# Sequence changes in a nanobody against a DUF7660 domain-containing protein

Target, DUF7660 domain-containing protein from Bacteroidaceae: MTMDCISKRIEEISSKKAFLAFLDELNSSFLKNSEEWENRTIDEFLNAMQSWIEDYSSSEFNDIDWGKVDYSLLARILYMGKIYE

Starting nanobody, numbered sequentially like the target: QVQLVESGGGLVRTGGSLRLSCAASGSVSGLNRMKWYRQAPGLQREWIATISKRGTAKYASSVEGRFTGSRENEETVYLYLNNLEPEDTAVYYCEVLDAFTLKVYWGQGTQVTVSS

Predicted structure:
């Protein structure tokens, strides 16, 4: 899956059904290809989510309204748990 | 907005060593893991190493034990090629993920030629 493809898919997650499908895909990714994950323990995953939120929200790239959490933002944060360092 | 430049390729004899470098420039604040690939003429591009932002490396089985990746900083990685064999002849590319934009960037490549 290309990064452009995953970014577009995350922005399209706007329902409970789409979010559950995303979670299933994320879980399957770990089960099938855990070697591709940068963060492979629960503590590493949670730390990555926190670090990305802090870094991105304070960066010049921030385009997120952090006063509102929706399915798309939640999916993005979870995906960063997989890949962010 | 991110540019990658590989360097350090060249001609070496079987058993020789090289150090490749990959340097990123431009909007580098969101850069994450960097990868090394190689492509021999007429073949598909092959993943050979991933170097995390923290400098931890993973390798394809074809190069494990011979190649070593390291990370100087968020913008620069190295790939040390040891015990080179003719089948290692390829153009070597680096690739970086920008975790803020989720875009992947590629370098132009550096040629490695291993003679018998």
């Amino acid at each position: 899956m290309t990064m452009d493809c995953i970014s577009k898919r995350i922005e399209e997650i706007s329902s409970k059904k789409a979010f559950l499908a995303f979670l299933d895909e994320l879980n399957s990714s770990f089960l099938k290809n855990s070697e591709e994950w940068e963060n492979r323990t629960i503590d590493e995953f949670l730390n990555a989510m926190q670090s990305w939120i802090e870094d991105y929200s304070s960066s010049e790239f921030n385009d997120i309204d952090w006063g509102k959490v929706d399915y798309s933002l939640l999916a993005r944060i979870l995906y960063m748990g997989k890949i962010y360092e | 907005q991110v540019q990658l430049v590989e360097s350090g390729g060249g001609l070496v004899r079987t058993g020789g060593s090289l150090r490749l470098s990959c340097a990123a420039s431009g909007s580098v604040s969101g850069l994450n893991r960097m990868k090394w690939y190689r492509q021999a003429p007429g073949l598909q591009r092959e993943w050979i190493a991933t170097i995390s932002k923290r400098g931890t490396a993973k390798y394809a089985s074809s190069v494990e034990g011979r190649f070593t990746g390291s990370r100087e900083n968020e913008e620069t990685v190295y790939l040390y090629l040891n015990n080179l064999e003719p089948e290692d002849t390829a153009v070597y590319y680096c690739e970086v993920l920008d975790a803020f934009t989720l875009k992947v960037y590629w370098g132009q490549g550096t040629q490695v030629t291993v003679s018998s």

All structures and effects reported here are computed from models and interface scores; none has been measured by experiment.

## N32M, S52I and R54T

The first variant changes N32 in CDR1 to methionine, and S52 and R54 in CDR2 to isoleucine and threonine. Together these mutations are predicted to weaken binding, so the starting design stays the baseline. There, the N32 side chain hydrogen-bonds to the backbone of target I83, the R54 backbone hydrogen-bonds to target E85, and S52 makes only slight contact with target E38 and E85. The variant's modelled pose is too uncertain to show what replaces these contacts. One likely factor is that methionine's side chain cannot supply the hydrogen bond that asparagine makes.

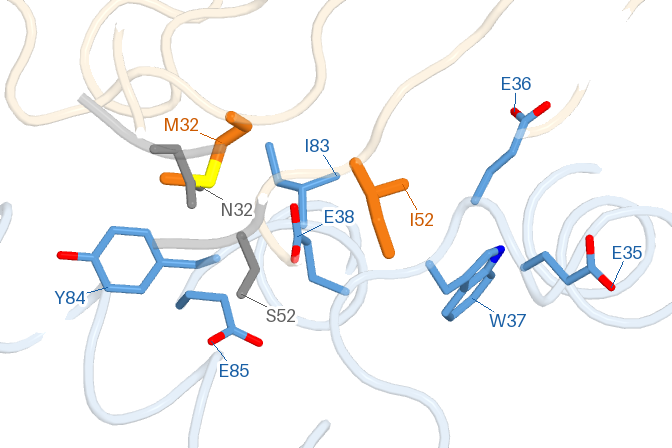
Close-up of N32M and S52I, with old side chains gray, new ones orange and target residues, including I83, Y84 and E85, blue. These views use one predicted model apiece and draw its polar contacts as dashes; the description keeps to bonds found in a majority of the models.

## A99R and L102F

Two CDR3 mutations, A99R and L102F, are together predicted to weaken binding strongly, and the baseline is unchanged. In it, A99 hydrogen-bonds through its backbone to target W52 and rests against target Y84, while L102 contacts target S7, Y79 and M80. The variant again lacks a reliable pose, so the new contacts are unknown. Arginine is much larger than alanine and charged, which probably suits the confined space near W52 and Y84 poorly, but the pair does not show how much L102F contributes.

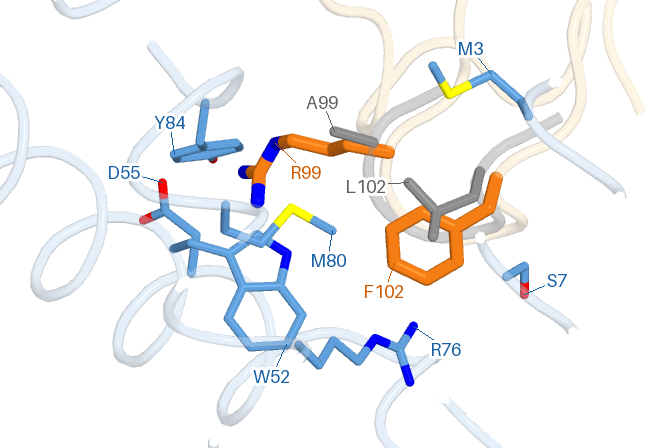
Close-up of A99R and L102F, laid onto the earlier design's pose, with target residues including S7, W52, M80 and Y84.

## R33S, L102F and V104H

This variant combines R33S in CDR1 with L102F and V104H in CDR3. It is predicted to strengthen binding and becomes the new baseline. R33 lies against target E38, whereas S33 touches E38 and E85 only lightly. F102 reaches target W52, Y56, R76 and M80, and its backbone hydrogen-bonds to S7. H104 keeps the contact with target M3 and adds D4. The whole pose shifts, and N32 gains a side-chain hydrogen bond to the backbone of E85. Phenylalanine's larger aromatic surface may help at 102, though three mutations and a moved pose leave the credit shared.

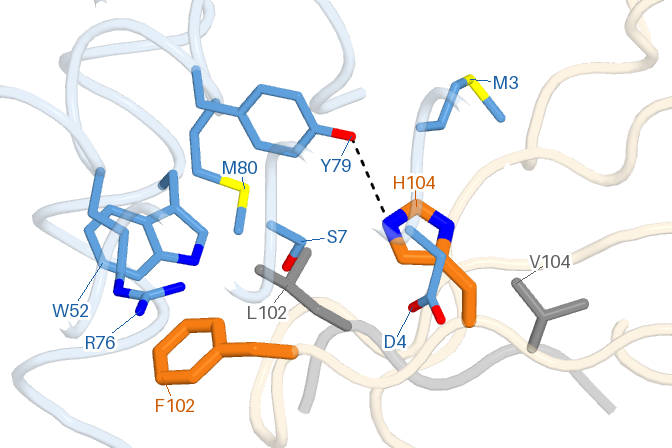
Close-up of L102F and V104H, with target residues including M3, D4, S7, W52, R76 and M80.

## K58R and Y59N

Both mutations here, K58R and Y59N, fall at neighboring positions at the end of CDR2. Binding is predicted to strengthen, and the variant is carried forward as the baseline. The K58 side chain hydrogen-bonds to the backbone of target E38; R58 instead bonds to the backbones of E35 and W37 and lies along R40. Y59 makes only slight contact with E35, and N59 makes no steady contact. A plausible reading is that arginine, with more hydrogen-bonding capacity than lysine, suits this acidic stretch despite the like charge of nearby R40.

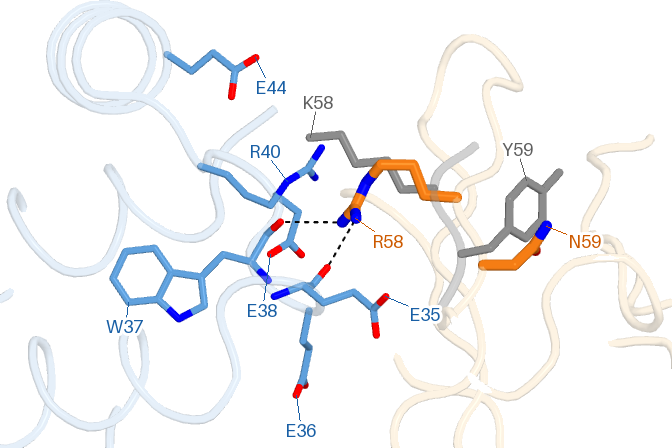
Close-up of K58R and Y59N, with target residues including E35, W37, E38 and R40.

## T50K and H104A

T50K, in CDR2, is paired with H104A, in CDR3. The combination is predicted to weaken binding strongly, leaving the baseline as it was. On paper K50 gains a good deal: T50 only grazes target E36 and E38, while the lysine forms a salt bridge with E38 and a side-chain hydrogen bond to the backbone of W37. Meanwhile A104 retains only faint contact with M3 and D4, and hydrogen bonds from Y37 to E36 and from S61 to E35 disappear. The smaller alanine may cost some contact, but the variant shows mainly that an added salt bridge does not guarantee a better prediction.

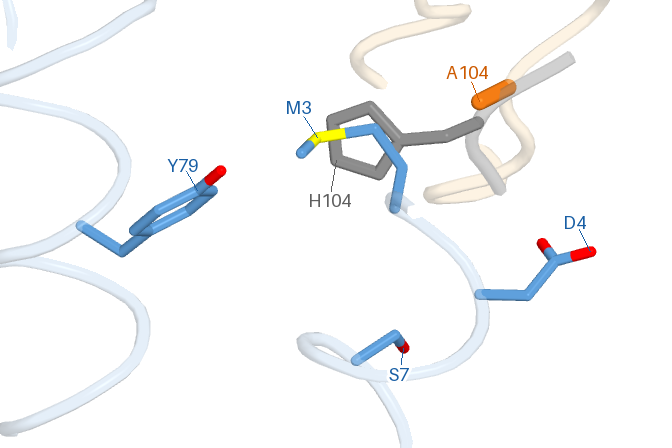
Close-up of H104A, with target residues M3, D4, S7 and Y79.

## N32Y and S52Y

With tyrosine placed at both N32 in CDR1 and S52 in CDR2, binding is predicted to weaken strongly; the baseline stands. N32 hydrogen-bonds through its side chain to the backbones of target I83 and E85. Y32 replaces those bonds with contact against Y84 and E85, and Y52 likewise lies against E38 and E85. Elsewhere, F102 loses W52 and Y56. The bulk of two tyrosines may disturb the fit, since more contact at the mutated positions accompanies a poorer prediction.

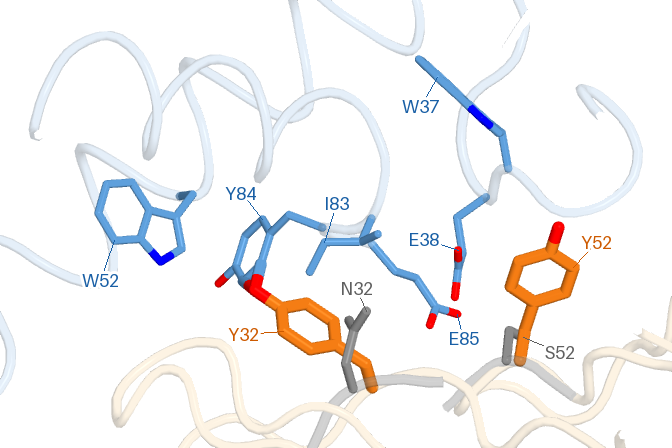
Close-up of N32Y and S52Y, with target residues including E38, I83, Y84 and E85.

## N32I and S33H

The next variant alters adjacent CDR1 residues, N32I and S33H, and is predicted to weaken binding strongly. It is not carried forward. I32 contacts target I83 and Y84 but gives up the side-chain hydrogen bonds to the backbones of I83 and E85. S33 hydrogen-bonds to E85 in the baseline, while H33 only lies against I83. The likely problem is polarity: both mutations exchange hydrogen bonds at this end of the target for nonpolar or looser contact.

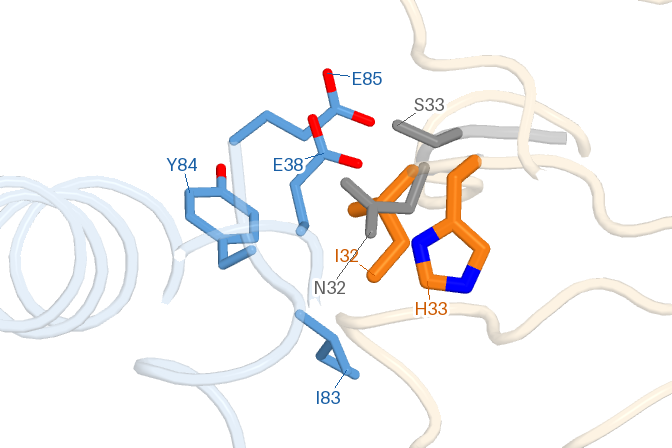
Close-up of N32I and S33H, with target residues E38, I83, Y84 and E85.

## L97S and F100L

L97S and F100L both trim CDR3 side chains, and the pair is predicted to weaken binding, so the baseline is kept. L97 contacts target M80 and I83; S97 has no steady contact. L100 still reaches D55, Y56 and F61, exchanging S59 for Y84. The backbone hydrogen bond from A99 to W52 is also lost. Serine is small and polar, a probable mismatch beside M80 and I83, although F100L may contribute too.

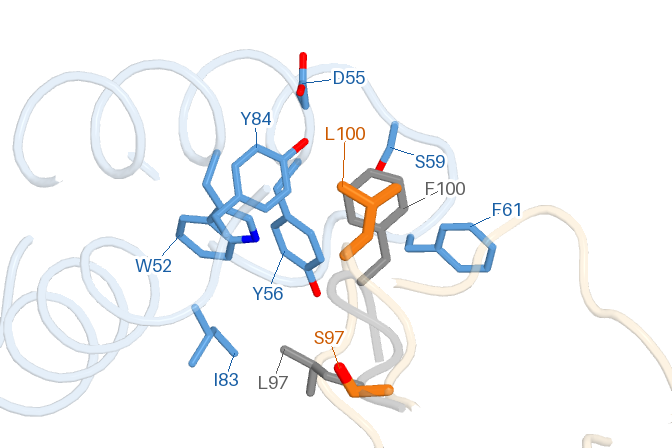
Close-up of L97S and F100L, with target residues including D55, Y56, F61 and I83.

## A99Q and F102L

In CDR3, A99Q and F102L are together predicted to weaken binding strongly, and the baseline does not change. Q99 still touches target Y84 but loses the backbone hydrogen bond to W52. L102 keeps R76 and M80 yet no longer reaches W52 or Y56, and F100 loses D55 and S59. Leucine's smaller, non-aromatic side chain may account for part of the loss at 102; glutamine's added bulk at 99 could account for the rest.

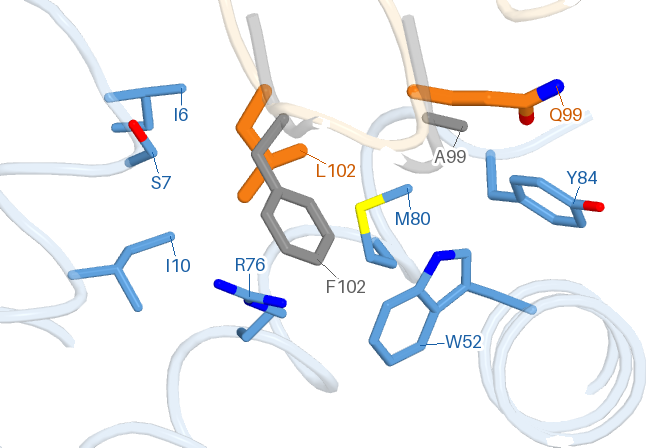
Close-up of A99Q and F102L, with target residues including S7, W52, R76, M80 and Y84.

## L97F and T101V

L97F and T101V, again in CDR3, are predicted to strengthen binding, and this variant becomes the baseline. F97 retains the contacts with target M80 and I83 and adds Y79. V101 loses the contact T101 makes with F61, though S29 now meets F61 instead. S33 adds a backbone hydrogen bond to E85, while F102 gives up W52 and Y56. The larger aromatic ring at 97 probably suits this greasy patch, but T101V is not isolated.

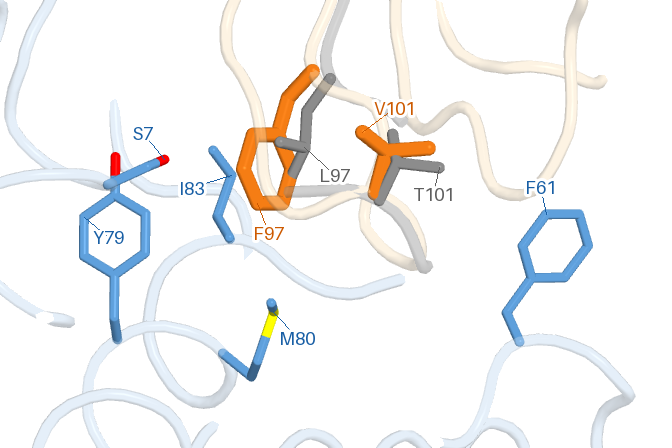
Close-up of L97F and T101V, with target residues S7, F61, Y79, M80 and I83.

## S33Y, F102W and H104L

One CDR1 mutation, S33Y, joins two in CDR3, F102W and H104L. The variant is predicted to weaken binding strongly, and the baseline holds. S33 hydrogen-bonds to target E85 through both backbone and side chain; Y33 lies against E38 instead. W102 gains M3 but loses E11 and the backbone hydrogen bond to S7. L104 contacts M3 in place of H104's hydrogen bond to Y79. Lost polar contacts are a reasonable explanation, including the salt bridge between K35 and E38.

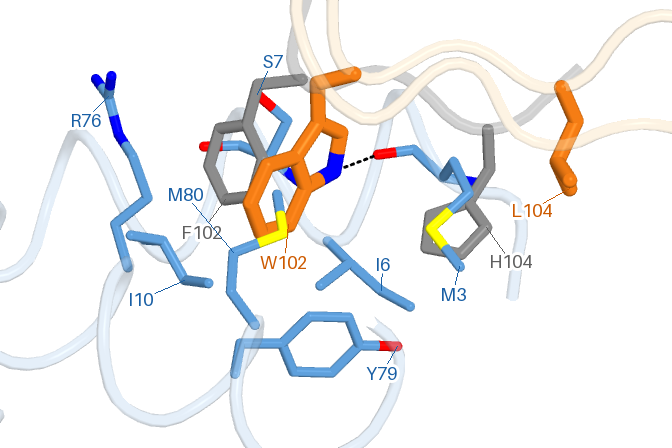
Close-up of F102W and H104L, with target residues including M3, S7, I10, R76 and Y79.

## F97V, A99V and F102W

Three CDR3 mutations, F97V, A99V and F102W, are jointly predicted to weaken binding strongly, so the baseline remains. V97 keeps only I83, losing Y79 and M80. V99 preserves every contact of A99, including the backbone hydrogen bond to W52. W102 loses E11 and the backbone hydrogen bond to S7. The smaller side chain at 97 is one probable cause; the contacts at 99 offer no explanation.

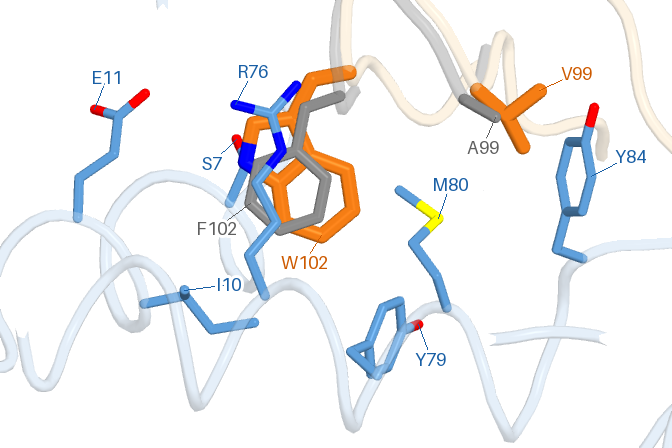
Close-up of A99V and F102W, with target residues including S7, E11, Y79, M80 and Y84.

## F100I and F102L

Replacing two CDR3 phenylalanines, F100I and F102L, is predicted to weaken binding strongly, with no change of baseline. F100 touches target D55, Y56, S59 and F61; I100 keeps only F61. L102 still hydrogen-bonds to S7 through its backbone but loses I10, E11 and Y79. Both replacements are smaller and lack an aromatic ring, which fits the reduced contact.

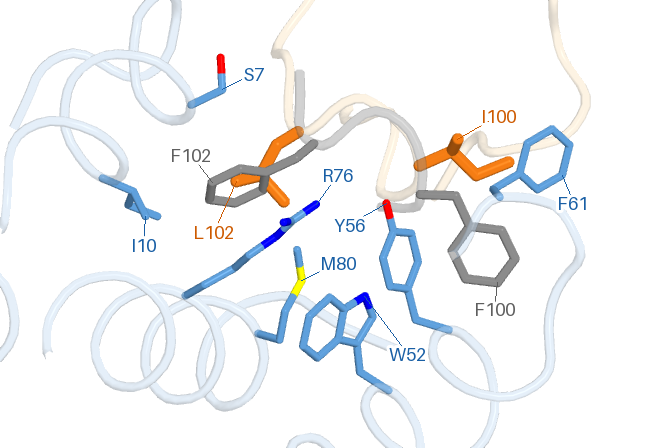
Close-up of F100I and F102L, with target residues including S7, I10, Y56, F61 and M80.

## S33N, F97K and F100L

S33N in CDR1, with F97K and F100L in CDR3, is predicted to weaken binding strongly, and the baseline is retained. N33 exchanges its bonds to target E85 for one to E38. K97 forms a salt bridge with E38 but loses Y79 and M80. L100 gives up S59 and F61 while gaining Y84 and a backbone hydrogen bond to W52. Lysine's charge finds a partner, yet probably cannot replace a phenylalanine among nonpolar neighbors.

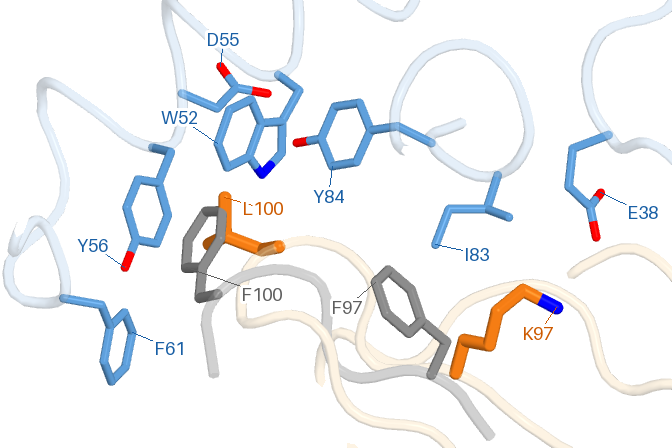
Close-up of F97K and F100L, with target residues including E38, W52, Y56, F61 and I83.

## F97L and F100L

Here leucine replaces phenylalanine at CDR3 positions 97 and 100. F97L and F100L together are predicted to weaken binding strongly, and the baseline persists. L97 loses target Y79 but keeps M80 and I83; L100 loses D55 and S59 but keeps Y56 and F61. Even these conservative, greasy replacements shed contact, consistent with a preference for the larger aromatic ring at one or both positions.

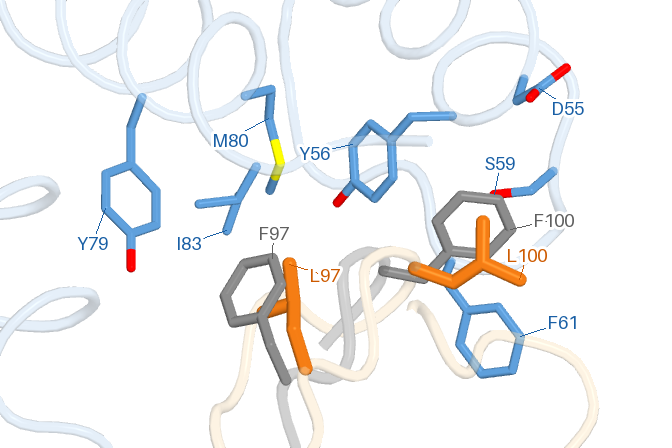
Close-up of F97L and F100L, with target residues including D55, Y56, F61, Y79 and M80.

## S52R and R58K

Within CDR2, S52R adds a positive charge and R58K keeps one. The pair is predicted to weaken binding, so the baseline stays. R52 forms a salt bridge with target E85 and a side-chain hydrogen bond to the backbone of E38. K58, however, loses the salt bridge with E38 and the bond to the backbone of E35, leaving slight contact with R40. Arginine's greater hydrogen-bonding capacity again seems to matter at 58, though S52R may also do harm.

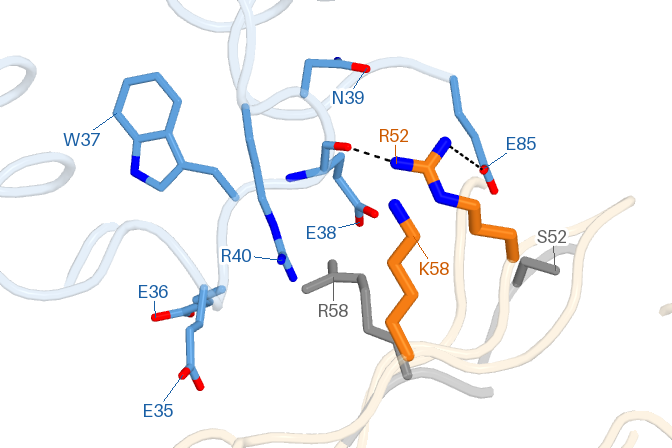
Close-up of S52R and R58K, with target residues including E35, E38, R40 and E85.

## R58G and F100I

R58G in CDR2 and F100I in CDR3 are together predicted to weaken binding strongly, leaving the baseline in place. G58 has no steady contact, so the salt bridge with target E38 and the hydrogen bond to the backbone of E35 vanish. I100 keeps F61 but loses D55, Y56 and S59. Glycine has no side chain to meet the acidic surface, and isoleucine is smaller than phenylalanine; both probably contribute.

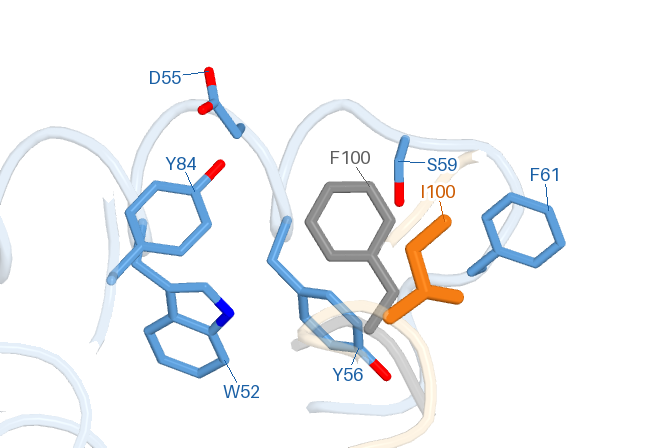
Close-up of F100I, with target residues including W52, D55, Y56, S59 and F61.

## The best design

The overall best is the variant that introduced L97F and T101V, which also carries R33S, K58R, Y59N, L102F and V104H. It is predicted to bind far more strongly than the starting nanobody.

Best design: QVQLVESGGGLVRTGGSLRLSCAASGSVSGLNSMKWYRQAPGLQREWIATISKRGTARNASSVEGRFTGSRENEETVYLYLNNLEPEDTAVYYCEVFDAFVFKHYWGQGTQVTVSS

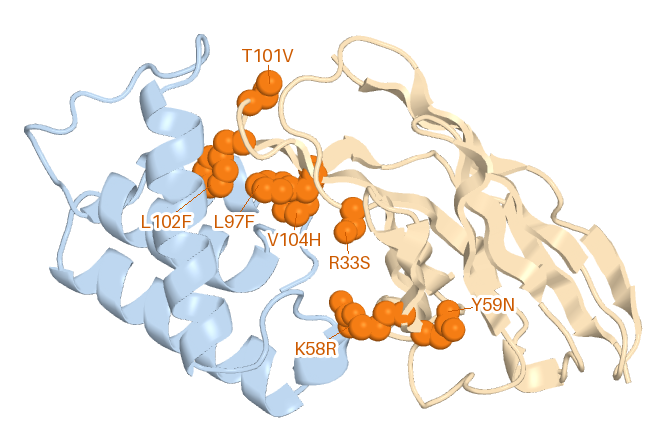
The whole final complex, with the target pale blue, the binder pale orange and side chains that differ from the start shown as orange spheres.

## What this target wants from a binder

The predictions favor phenylalanine at three CDR3 positions. F97 meets target Y79, M80 and I83; F100 meets D55, Y56, S59 and F61; F102 meets a surface that includes S7, I10, R76 and M80. Smaller replacements at these positions, and tryptophan at 102, appear only in weakened variants. Position 99 favors a small alanine, with arginine, glutamine and valine all in losing combinations.

Around the target's glutamates, polar and positive side chains do better. R58 serves E35 and E38, N32 bonds to the backbone of I83, and S33 bonds to E85. Larger or greasy side chains at 32 and 33 are best avoided, and even asparagine at 33 falls in a weakened variant. H104 is preferred to alanine or leucine, and S52 to isoleucine, tyrosine or arginine. Extra salt bridges, as with K50, R52 and K97, do not rescue a variant.

Every variant carries at least two mutations, so these preferences are inferences from combinations, not isolated effects.